Researcher: The target is a DivIVA domain-containing protein from Entomoplasmataceae, possibly a single domain of it: MANKITPQEITKKIFGTELSGYKIESVNNFLDKVSIDLEYYINQINDLEKSINKLNDLNKKYADDISMYQKAINKLHEENKQITKEKLSDFNVIKSIEEIRETLREIKEKI

The starting design is a 65-residue minibinder: MDDEEDEKKERMLEVIEELEELIDAIMKRSETDDENSPEFRELLQKLIRLIQKMIAILTKILLKS

This is the structural model for those sequences.
């Protein structure tokens, strides 16, 4: 923020005077500088707002991806462990395969 | 970085499609084959190995993020 006009500089500004008032050129030059610097700050604010929105969207995407992938890994591992036991009923194996199919669908939709 | 992420997505989709095809084959065969058949058990073992491959891919993605 070096070399930019501040609100305090505006409040403290004293113009030189002539017999009939302030020097017109001095007032106009200062106002031109204020105008330029305000435009700069407005553009900086707009750019920062865009960056904040992009970062917020990206953080939400990453949080969702991490949560989904962790859940999918846990589910796939659990069901694979169940199938590896191979004991007992076809019903349990079929149920595990159906759970795996659903987990794969969720991963595919997240991609 | 976007190209590398797209390649990972394509690899995940390829393995998912292989898994879906294998699951369909297992489910269709379970309707007609005895659950004790060596062929059915071989399909289940192939499924287990392919799911382990999928877990490894997902884990690698999480560790790089």
């Amino acid at each position: 923020m070096a070399n930019k006009i501040t609100p305090q500089e505006i409040t403290k500004k004293i113009f030189g005077t002539e017999l009939s008032g302030y020097k017109i050129e001095s007032v106009n030059n200062f106002l031109d500088k204020v105008s330029i610097d305000l435009e700069y700050y407005i553009n900086q604010i707009n750019d920062l707002e865009k960056s904040i929105n992009k970062l917020n969207d990206l953080n939400k995407k990453y949080a969702d991806d991490i949560s989904m992938y962790q859940k999918a890994i846990n589910k796939l591992h659990e069901e694979n462990k169940q199938i590896t036991k191979e004991k007992l009923s076809d019903f349990n194996v079929i149920k595990s395969i159906e759970e795996i199919r659903e987990t794969l669908r969720e991963i595919k939709e997240k991609i | 970085m976007d190209d590398e992420e797209d390649e990972k997505k394509e690899r995940m989709l390829e393995v998912i499609e292989e898994l879906e095809e294998l699951i369909d084959a297992i489910m269709k065969r379970s309707e007609t084959d005895d659950e004790n058949s060596p062929e059915f058990r071989e399909l289940l073992q192939k499924l287990i190995r392919l799911i382990q491959k999928m877990i490894a891919i997902l884990t690698k993605i999480l560790l790089k993020s």

Where do they meet?

Modeller: The binder's two helices lie along a largely helical, hydrophobic site. The first covers the target from Ile94 to Ile111, with salt bridges from binder Glu20 and Asp24 to target Lys108 and Arg101. The second mainly follows target Ile66 to Thr84. All structures and binding effects here are computed, and however plausible, none is measured.

Researcher: What happens with Lys9 to Arg, Leu44 to Ile and Leu58 to Ile in the binder?

Modeller: Predicted binding is about the same, so the starting design remains the current lead. Arg9 still meets the target's Ile111, and Ile58 its Tyr69 and Ile73. Position 44 shifts from target Val93 to Leu88, while binder Ile61 loses target Tyr69.

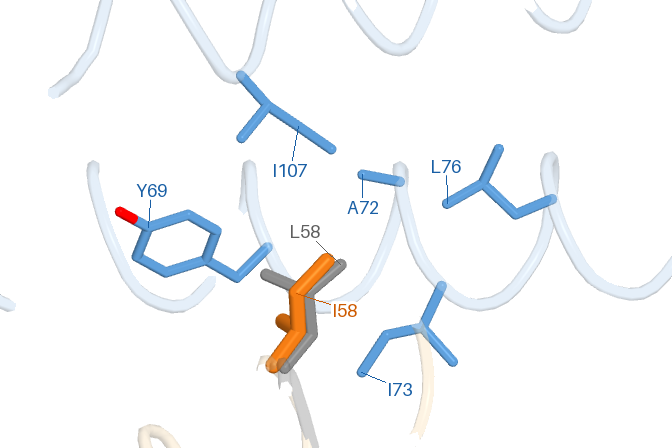
Leu58 to Ile, with the old side chain gray, the new one orange, and target residues including Tyr69 and Ile73 blue. Dashes in these pictures mark polar contacts in a single prediction; only those that persist from model to model count as bonds in the text.

Researcher: And Glu5 to Arg, Leu13 to Phe and Leu47 to Tyr?

Modeller: That candidate comes out behind in the prediction. Tyr47 adds a hydrogen bond to target Glu79, and Phe13 reaches target Lys108. But Glu5's salt bridge to target Lys61 disappears, and binder Ile48 and Ile51 lose some packing, which may outweigh the additions.

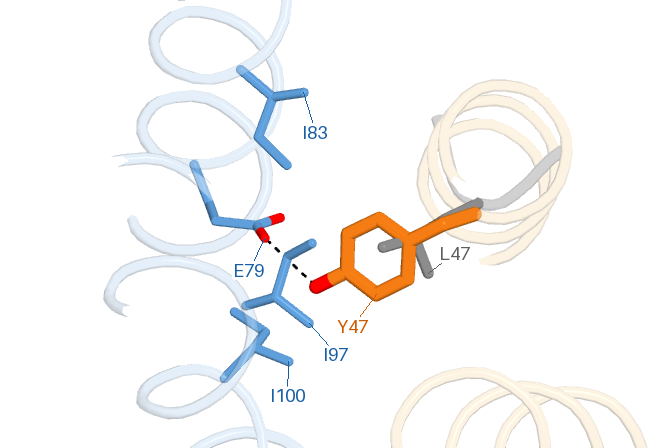
Leu47 to Tyr beside target Glu79, Ile83 and Ile97.

Researcher: What about Ile16 to Val alone?

Modeller: The prediction hardly moves. The shorter side chain, on the first helix, keeps the target's Leu104 and Lys108 but gives up Ile107, suggesting that contact is dispensable.

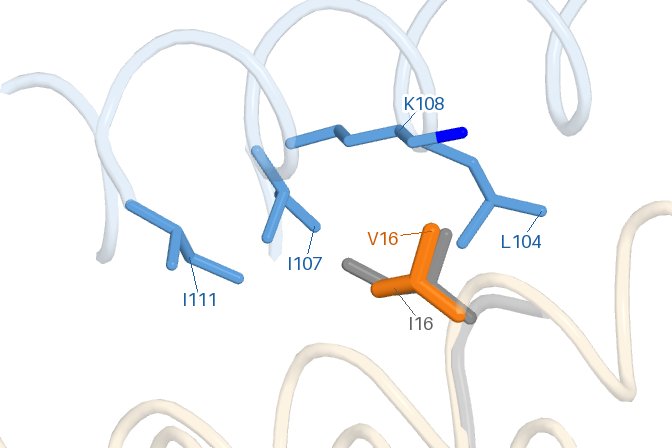
Ile16 to Val with target Leu104, Ile107 and Lys108.

Researcher: Ile16 to Gln, together with Ile48 to Tyr?

Modeller: It comes out level, and neither substitution is kept. Gln16 lies against the target's Leu104 and Lys108 and hydrogen bonds to the Leu104 backbone, perhaps compensating for its polarity. Tyr48 retains the target's Asn80 and Thr84 but not Ile83.

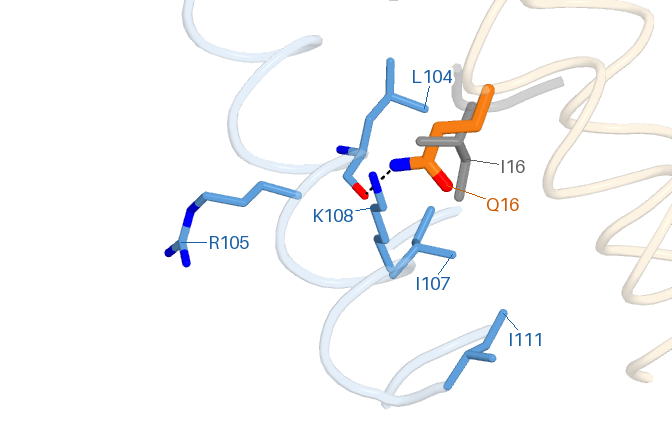
Ile16 to Gln near target Leu104, Arg105 and Lys108.

Researcher: How does Ile23 to Leu fare?

Modeller: It is predicted to strengthen binding, and this candidate becomes the current lead. Leu23, on the first helix, keeps the target's Ile97 and Arg101 and adds Ile100. Leucine branches farther from the backbone, which may fit this hydrophobic patch better. Other packing shifts too: binder Ile26 picks up target Ile97, while binder Leu47 leaves it for Ile83.

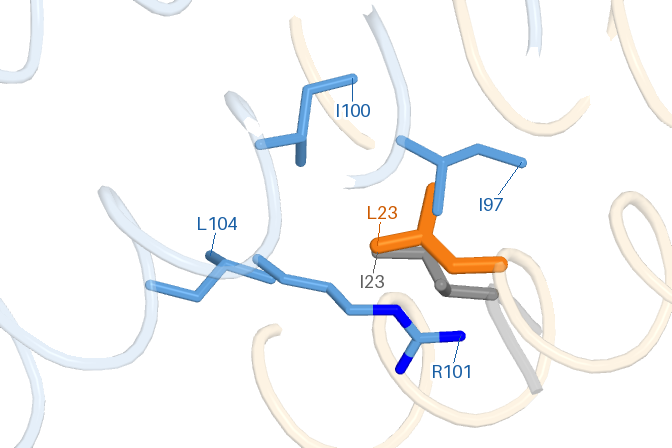
Ile23 to Leu among target Ile97, Ile100 and Arg101.

Researcher: What of Glu35 to Lys with Leu47 to Phe?

Modeller: A large predicted loss. The loop substitution removes a negative charge near the target's Asp90, but Phe47 trades target Ile83 for Ile100, and binder Leu23 and Ile26 lose their new contacts. The ring may crowd that patch, though its effect cannot be separated from the lysine's.

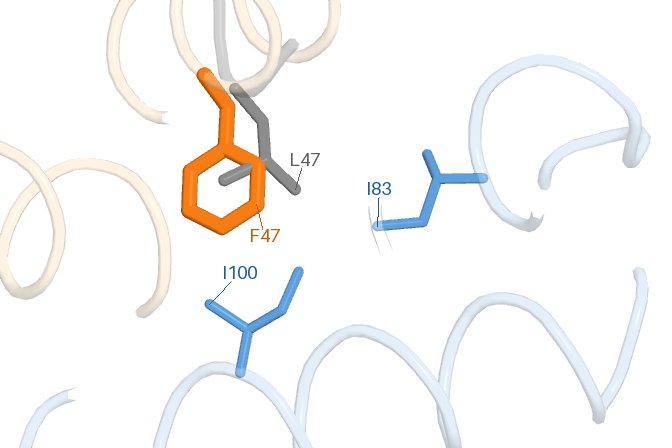
Leu47 to Phe with target Ile83 and Ile100.

Researcher: Lys9 to Arg and Ile48 to Lys?

Modeller: Predicted binding is essentially unchanged. Arg9 stays against target Ile111. Lys48 loses target Ile83 but still touches Asn80 and hydrogen bonds to Thr84, so this partly polar spot seems to accept a charged side chain.

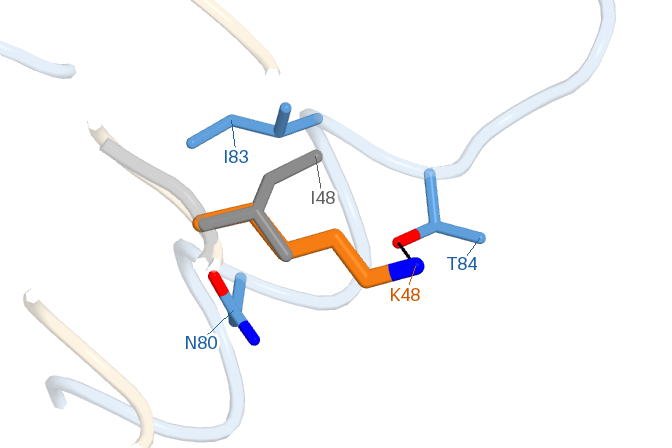
Ile48 to Lys beside target Asn80, Ile83 and Thr84.

Researcher: And Leu19 to Ile by itself?

Modeller: It is computed to be neutral, so the current lead stands. Either isomer rests on the target's Leu104, apparently with little preference for where it branches.

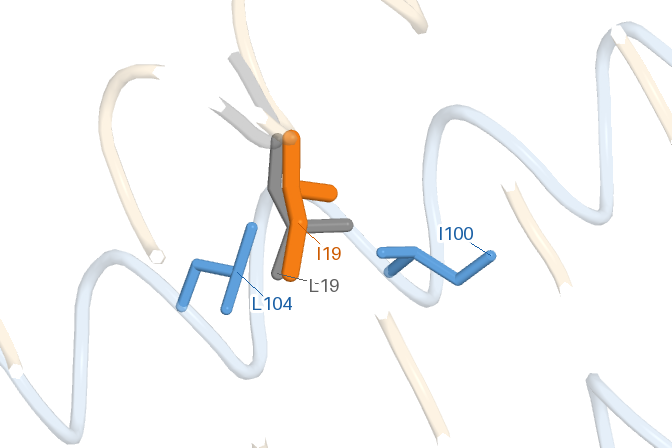
Leu19 to Ile near target Ile100 and Leu104.

Researcher: What do Ile51 to Tyr and Leu58 to Val do?

Modeller: Predicted binding is far weaker, and the binder cannot be placed reliably. In the current lead, these second-helix residues face the target's Leu76 and Asn80, and its Tyr69, Ile73 and Ile107, respectively. Tyrosine might be too bulky or valine too short, but there are no trustworthy new contacts to check.

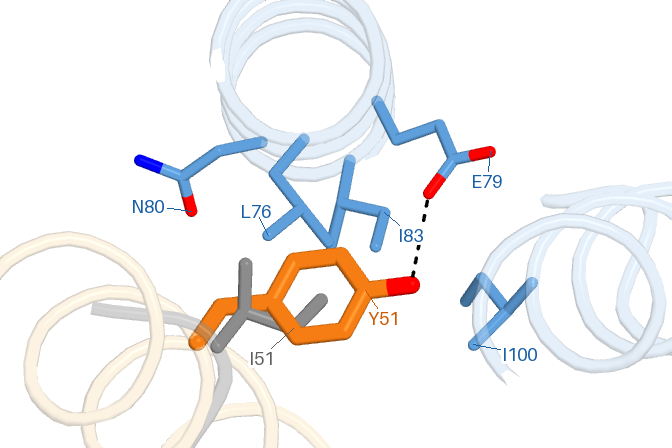
Ile51 to Tyr with target Leu76, Asn80 and Ile100.

Researcher: Leu13 to Tyr, Leu47 to Lys and Leu58 to Met?

Modeller: The combination is computed to be strongly unfavorable, with no dependable binding arrangement. The leucines contact hydrophobic target residues, including Ile111, Ile83 and Ile73 respectively. A charge beside Ile83 could be costly, but any of the substitutions may contribute.

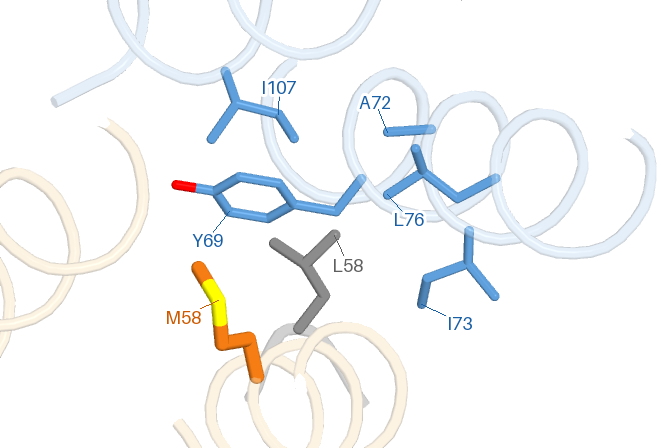
Leu58 to Met, overlaid on the earlier design's pose, with target Tyr69, Ile73 and Ile107.

Researcher: How about Ser30 to Leu and Ile48 to Val?

Modeller: This pair comes out ahead in the prediction, and both are carried forward. Ser30 only grazes the target's Val93, whereas leucine settles against Val93 and Asp90, extending the first helix's contact surface. Val48 keeps the target's Asn80, Ile83 and Thr84, with a backbone hydrogen bond to Asn80. The added packing is a plausible cause, although neither substitution appears alone.

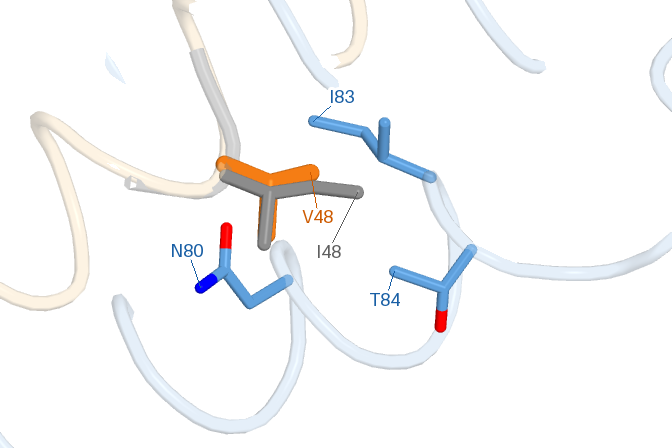
Ile48 to Val beside target Asn80, Ile83 and Thr84.

Researcher: Leu44 to Phe with Leu62 to Ile?

Modeller: They are predicted to weaken binding greatly. Ile62 holds the target's Tyr69 and Gln70 but loses Ile66 and Ile73. Phe44 engages target Ile83, which leucine only brushes, while binder Leu47 and Val48 lose it, so the ring may displace its neighbors.

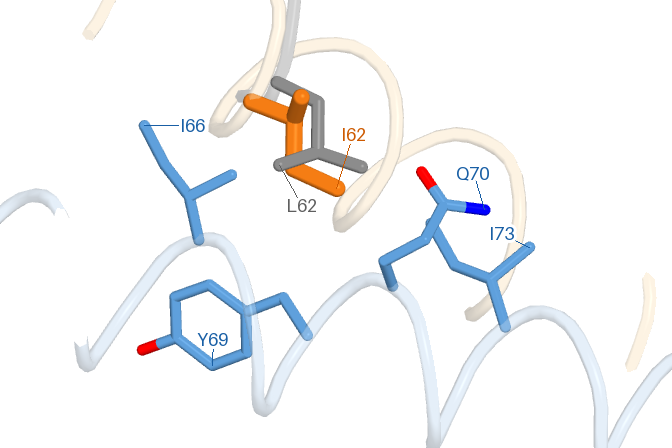
Leu62 to Ile among target Ile66, Tyr69, Gln70 and Ile73.

Researcher: What about Leu19 to Ile, Glu35 to Ala and Ser65 to Met?

Modeller: A predicted gain, making this the current lead. At the binder's C-terminus, serine scarcely reaches the target's Ile66, while methionine lies against its Tyr62, Ile66 and Tyr69. Ala35 removes a likely repulsion from target Asp90, and Ile19 stays on target Leu104. Since Ile19 alone is neutral in an earlier candidate, the new packing, the charge relief or both probably account for the gain.

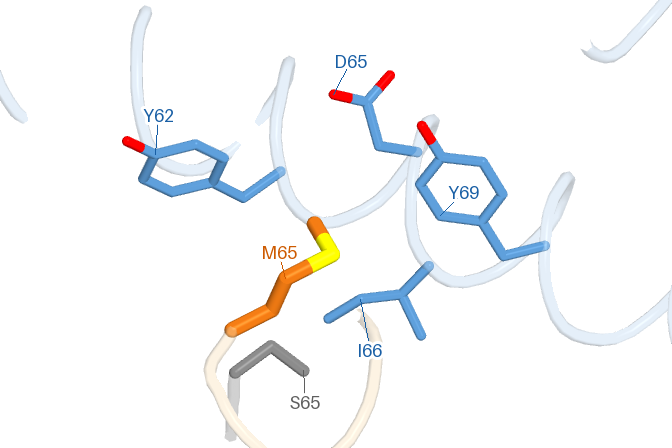
Ser65 to Met with target Tyr62, Ile66 and Tyr69.

Researcher: And Met54 to Leu?

Modeller: There is no appreciable predicted change. Leu54, on the second helix, keeps the target's Leu76 but loses Ile107, so methionine's extra reach seems optional.

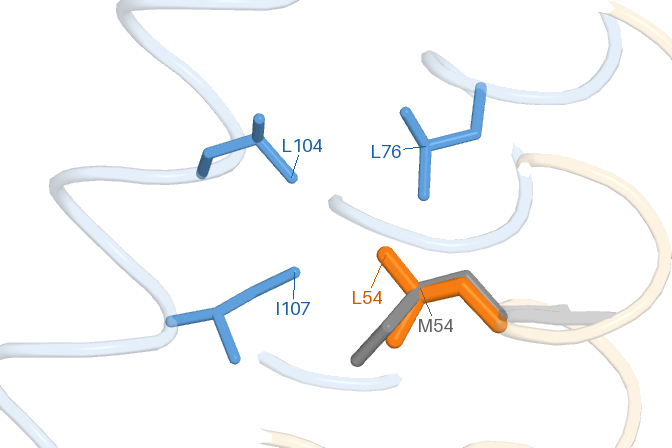
Met54 to Leu near target Leu76, Leu104 and Ile107.

Researcher: Met27 to Glu and Gln52 to Asn?

Modeller: The prediction puts them level with the current lead. Glu27 gives up target Ile94, keeps Ile97 and forms a salt bridge with Arg101. Asn52 turns a glancing contact with target Asn80 into a hydrogen bond. These polar gains may only offset the lost packing and the cost of shedding water.

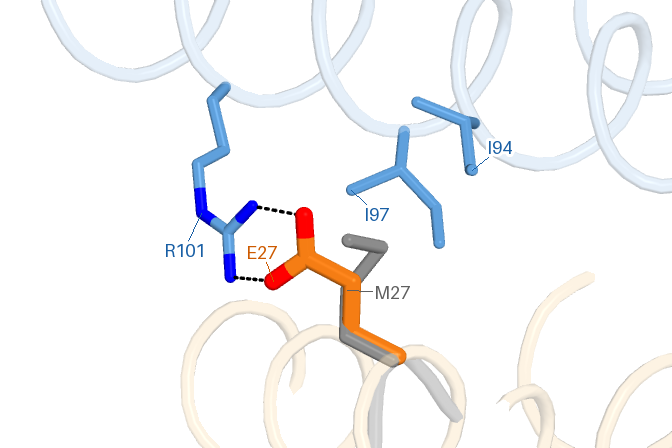
Met27 to Glu beside target Ile94, Ile97 and Arg101.

Researcher: What comes of Leu13 to Met and Lys64 to Ala?

Modeller: Predicted binding stays much the same, and neither is kept. Met13 covers the target's Lys108 and Ile111 as leucine does, and binder position 64 has no lasting contact either way.

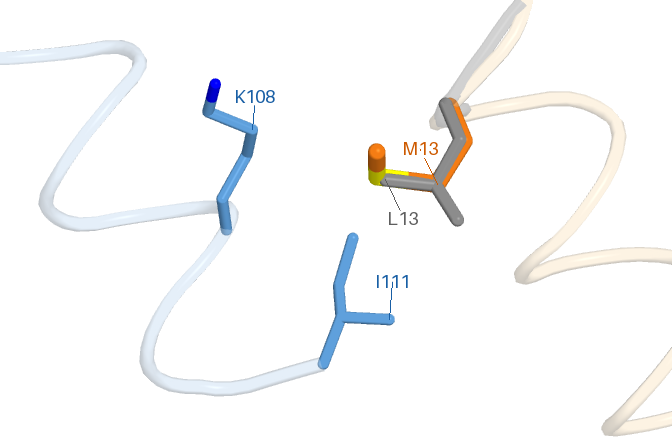
Leu13 to Met with target Lys108 and Ile111.

Researcher: Arg41 to Phe and Ile61 to Glu?

Modeller: This candidate falls far behind in the prediction. Arg41 skims the target's loop at Lys85, Glu86 and Leu88, whereas phenylalanine finds no stable partner. Glu61 still meets target Tyr69, but binder Met65 loses target Tyr62 and binder Leu30 loses target Ile94. A carboxylate may suit that aromatic patch poorly, though the contacts do not fully explain so large a loss.

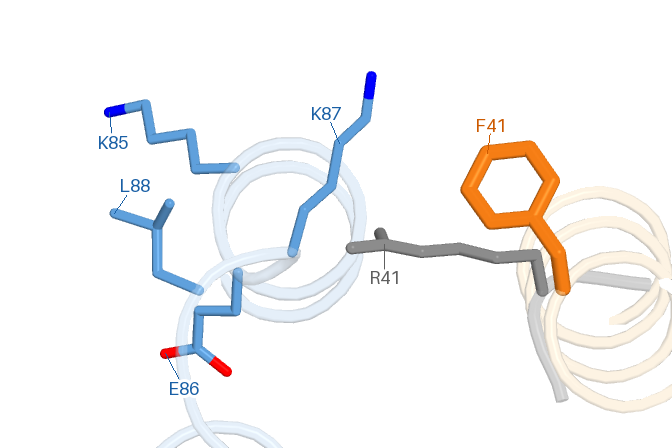
Arg41 to Phe near target Lys85, Glu86 and Leu88.

Researcher: And Asn36 to Gln, Gln45 to Thr and Leu62 to Ile?

Modeller: Together they are computed to be unfavorable. Binder positions 36 and 45 make little or no contact before or after, while Ile62 loses the target's Gln70 and Ile73. Both candidates carrying Ile62 lose packing there, suggesting that leucine's shape fits better, though neither isolates it.

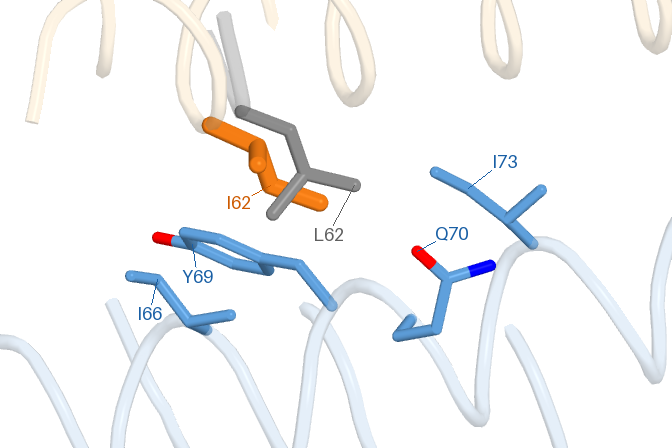
Leu62 to Ile with target Ile66, Tyr69, Gln70 and Ile73.

Researcher: Which design is best overall?

Modeller: The one combining Leu19 to Ile, Ile23 to Leu, Ser30 to Leu, Glu35 to Ala, Ile48 to Val and Ser65 to Met. Its predicted binding is far stronger than the starting design's, and its interface is modelled with confidence.

Its sequence is: MDDEEDEKKERMLEVIEEIEELLDAIMKRLETDDANSPEFRELLQKLVRLIQKMIAILTKILLKM

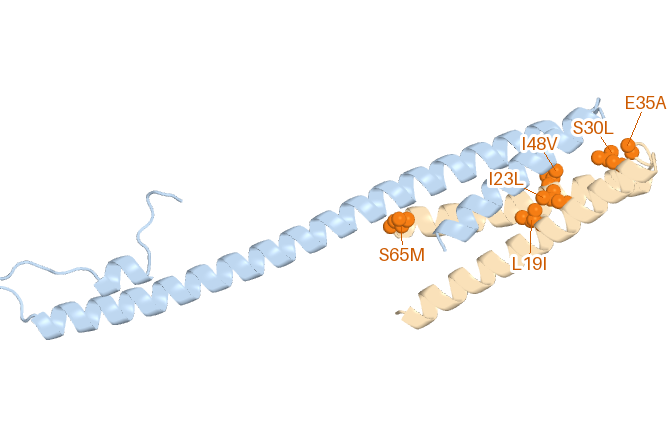
The final complex, with the target pale blue, the binder pale orange and side chains that differ from the start as orange spheres.

Researcher: So what does this target want from a binder?

Modeller: The predictions favor a long, mostly aliphatic face. On the binder's first helix, that means Leu23, the one gain shown in isolation, with hydrophobic residues at 13, 19, 26 and 30, flanked by the Glu20 and Asp24 salt bridges. On the second, Leu47, Ile51, Ile55, Leu58, Ile61 and Leu62 carry the packing, and Met65 extends it to the target's Tyr62. A small neutral residue at binder position 35 appears to suit the nearby target Asp90. Binder positions 16, 27 and 48 seem to tolerate polar side chains that find a partner.

The predictions disfavor candidates with aromatic rings at binder positions 41, 44, 47 or 51, lysine at 47, glutamate at 61 or isoleucine at 62, although each of those warnings rests on substitutions made in combination.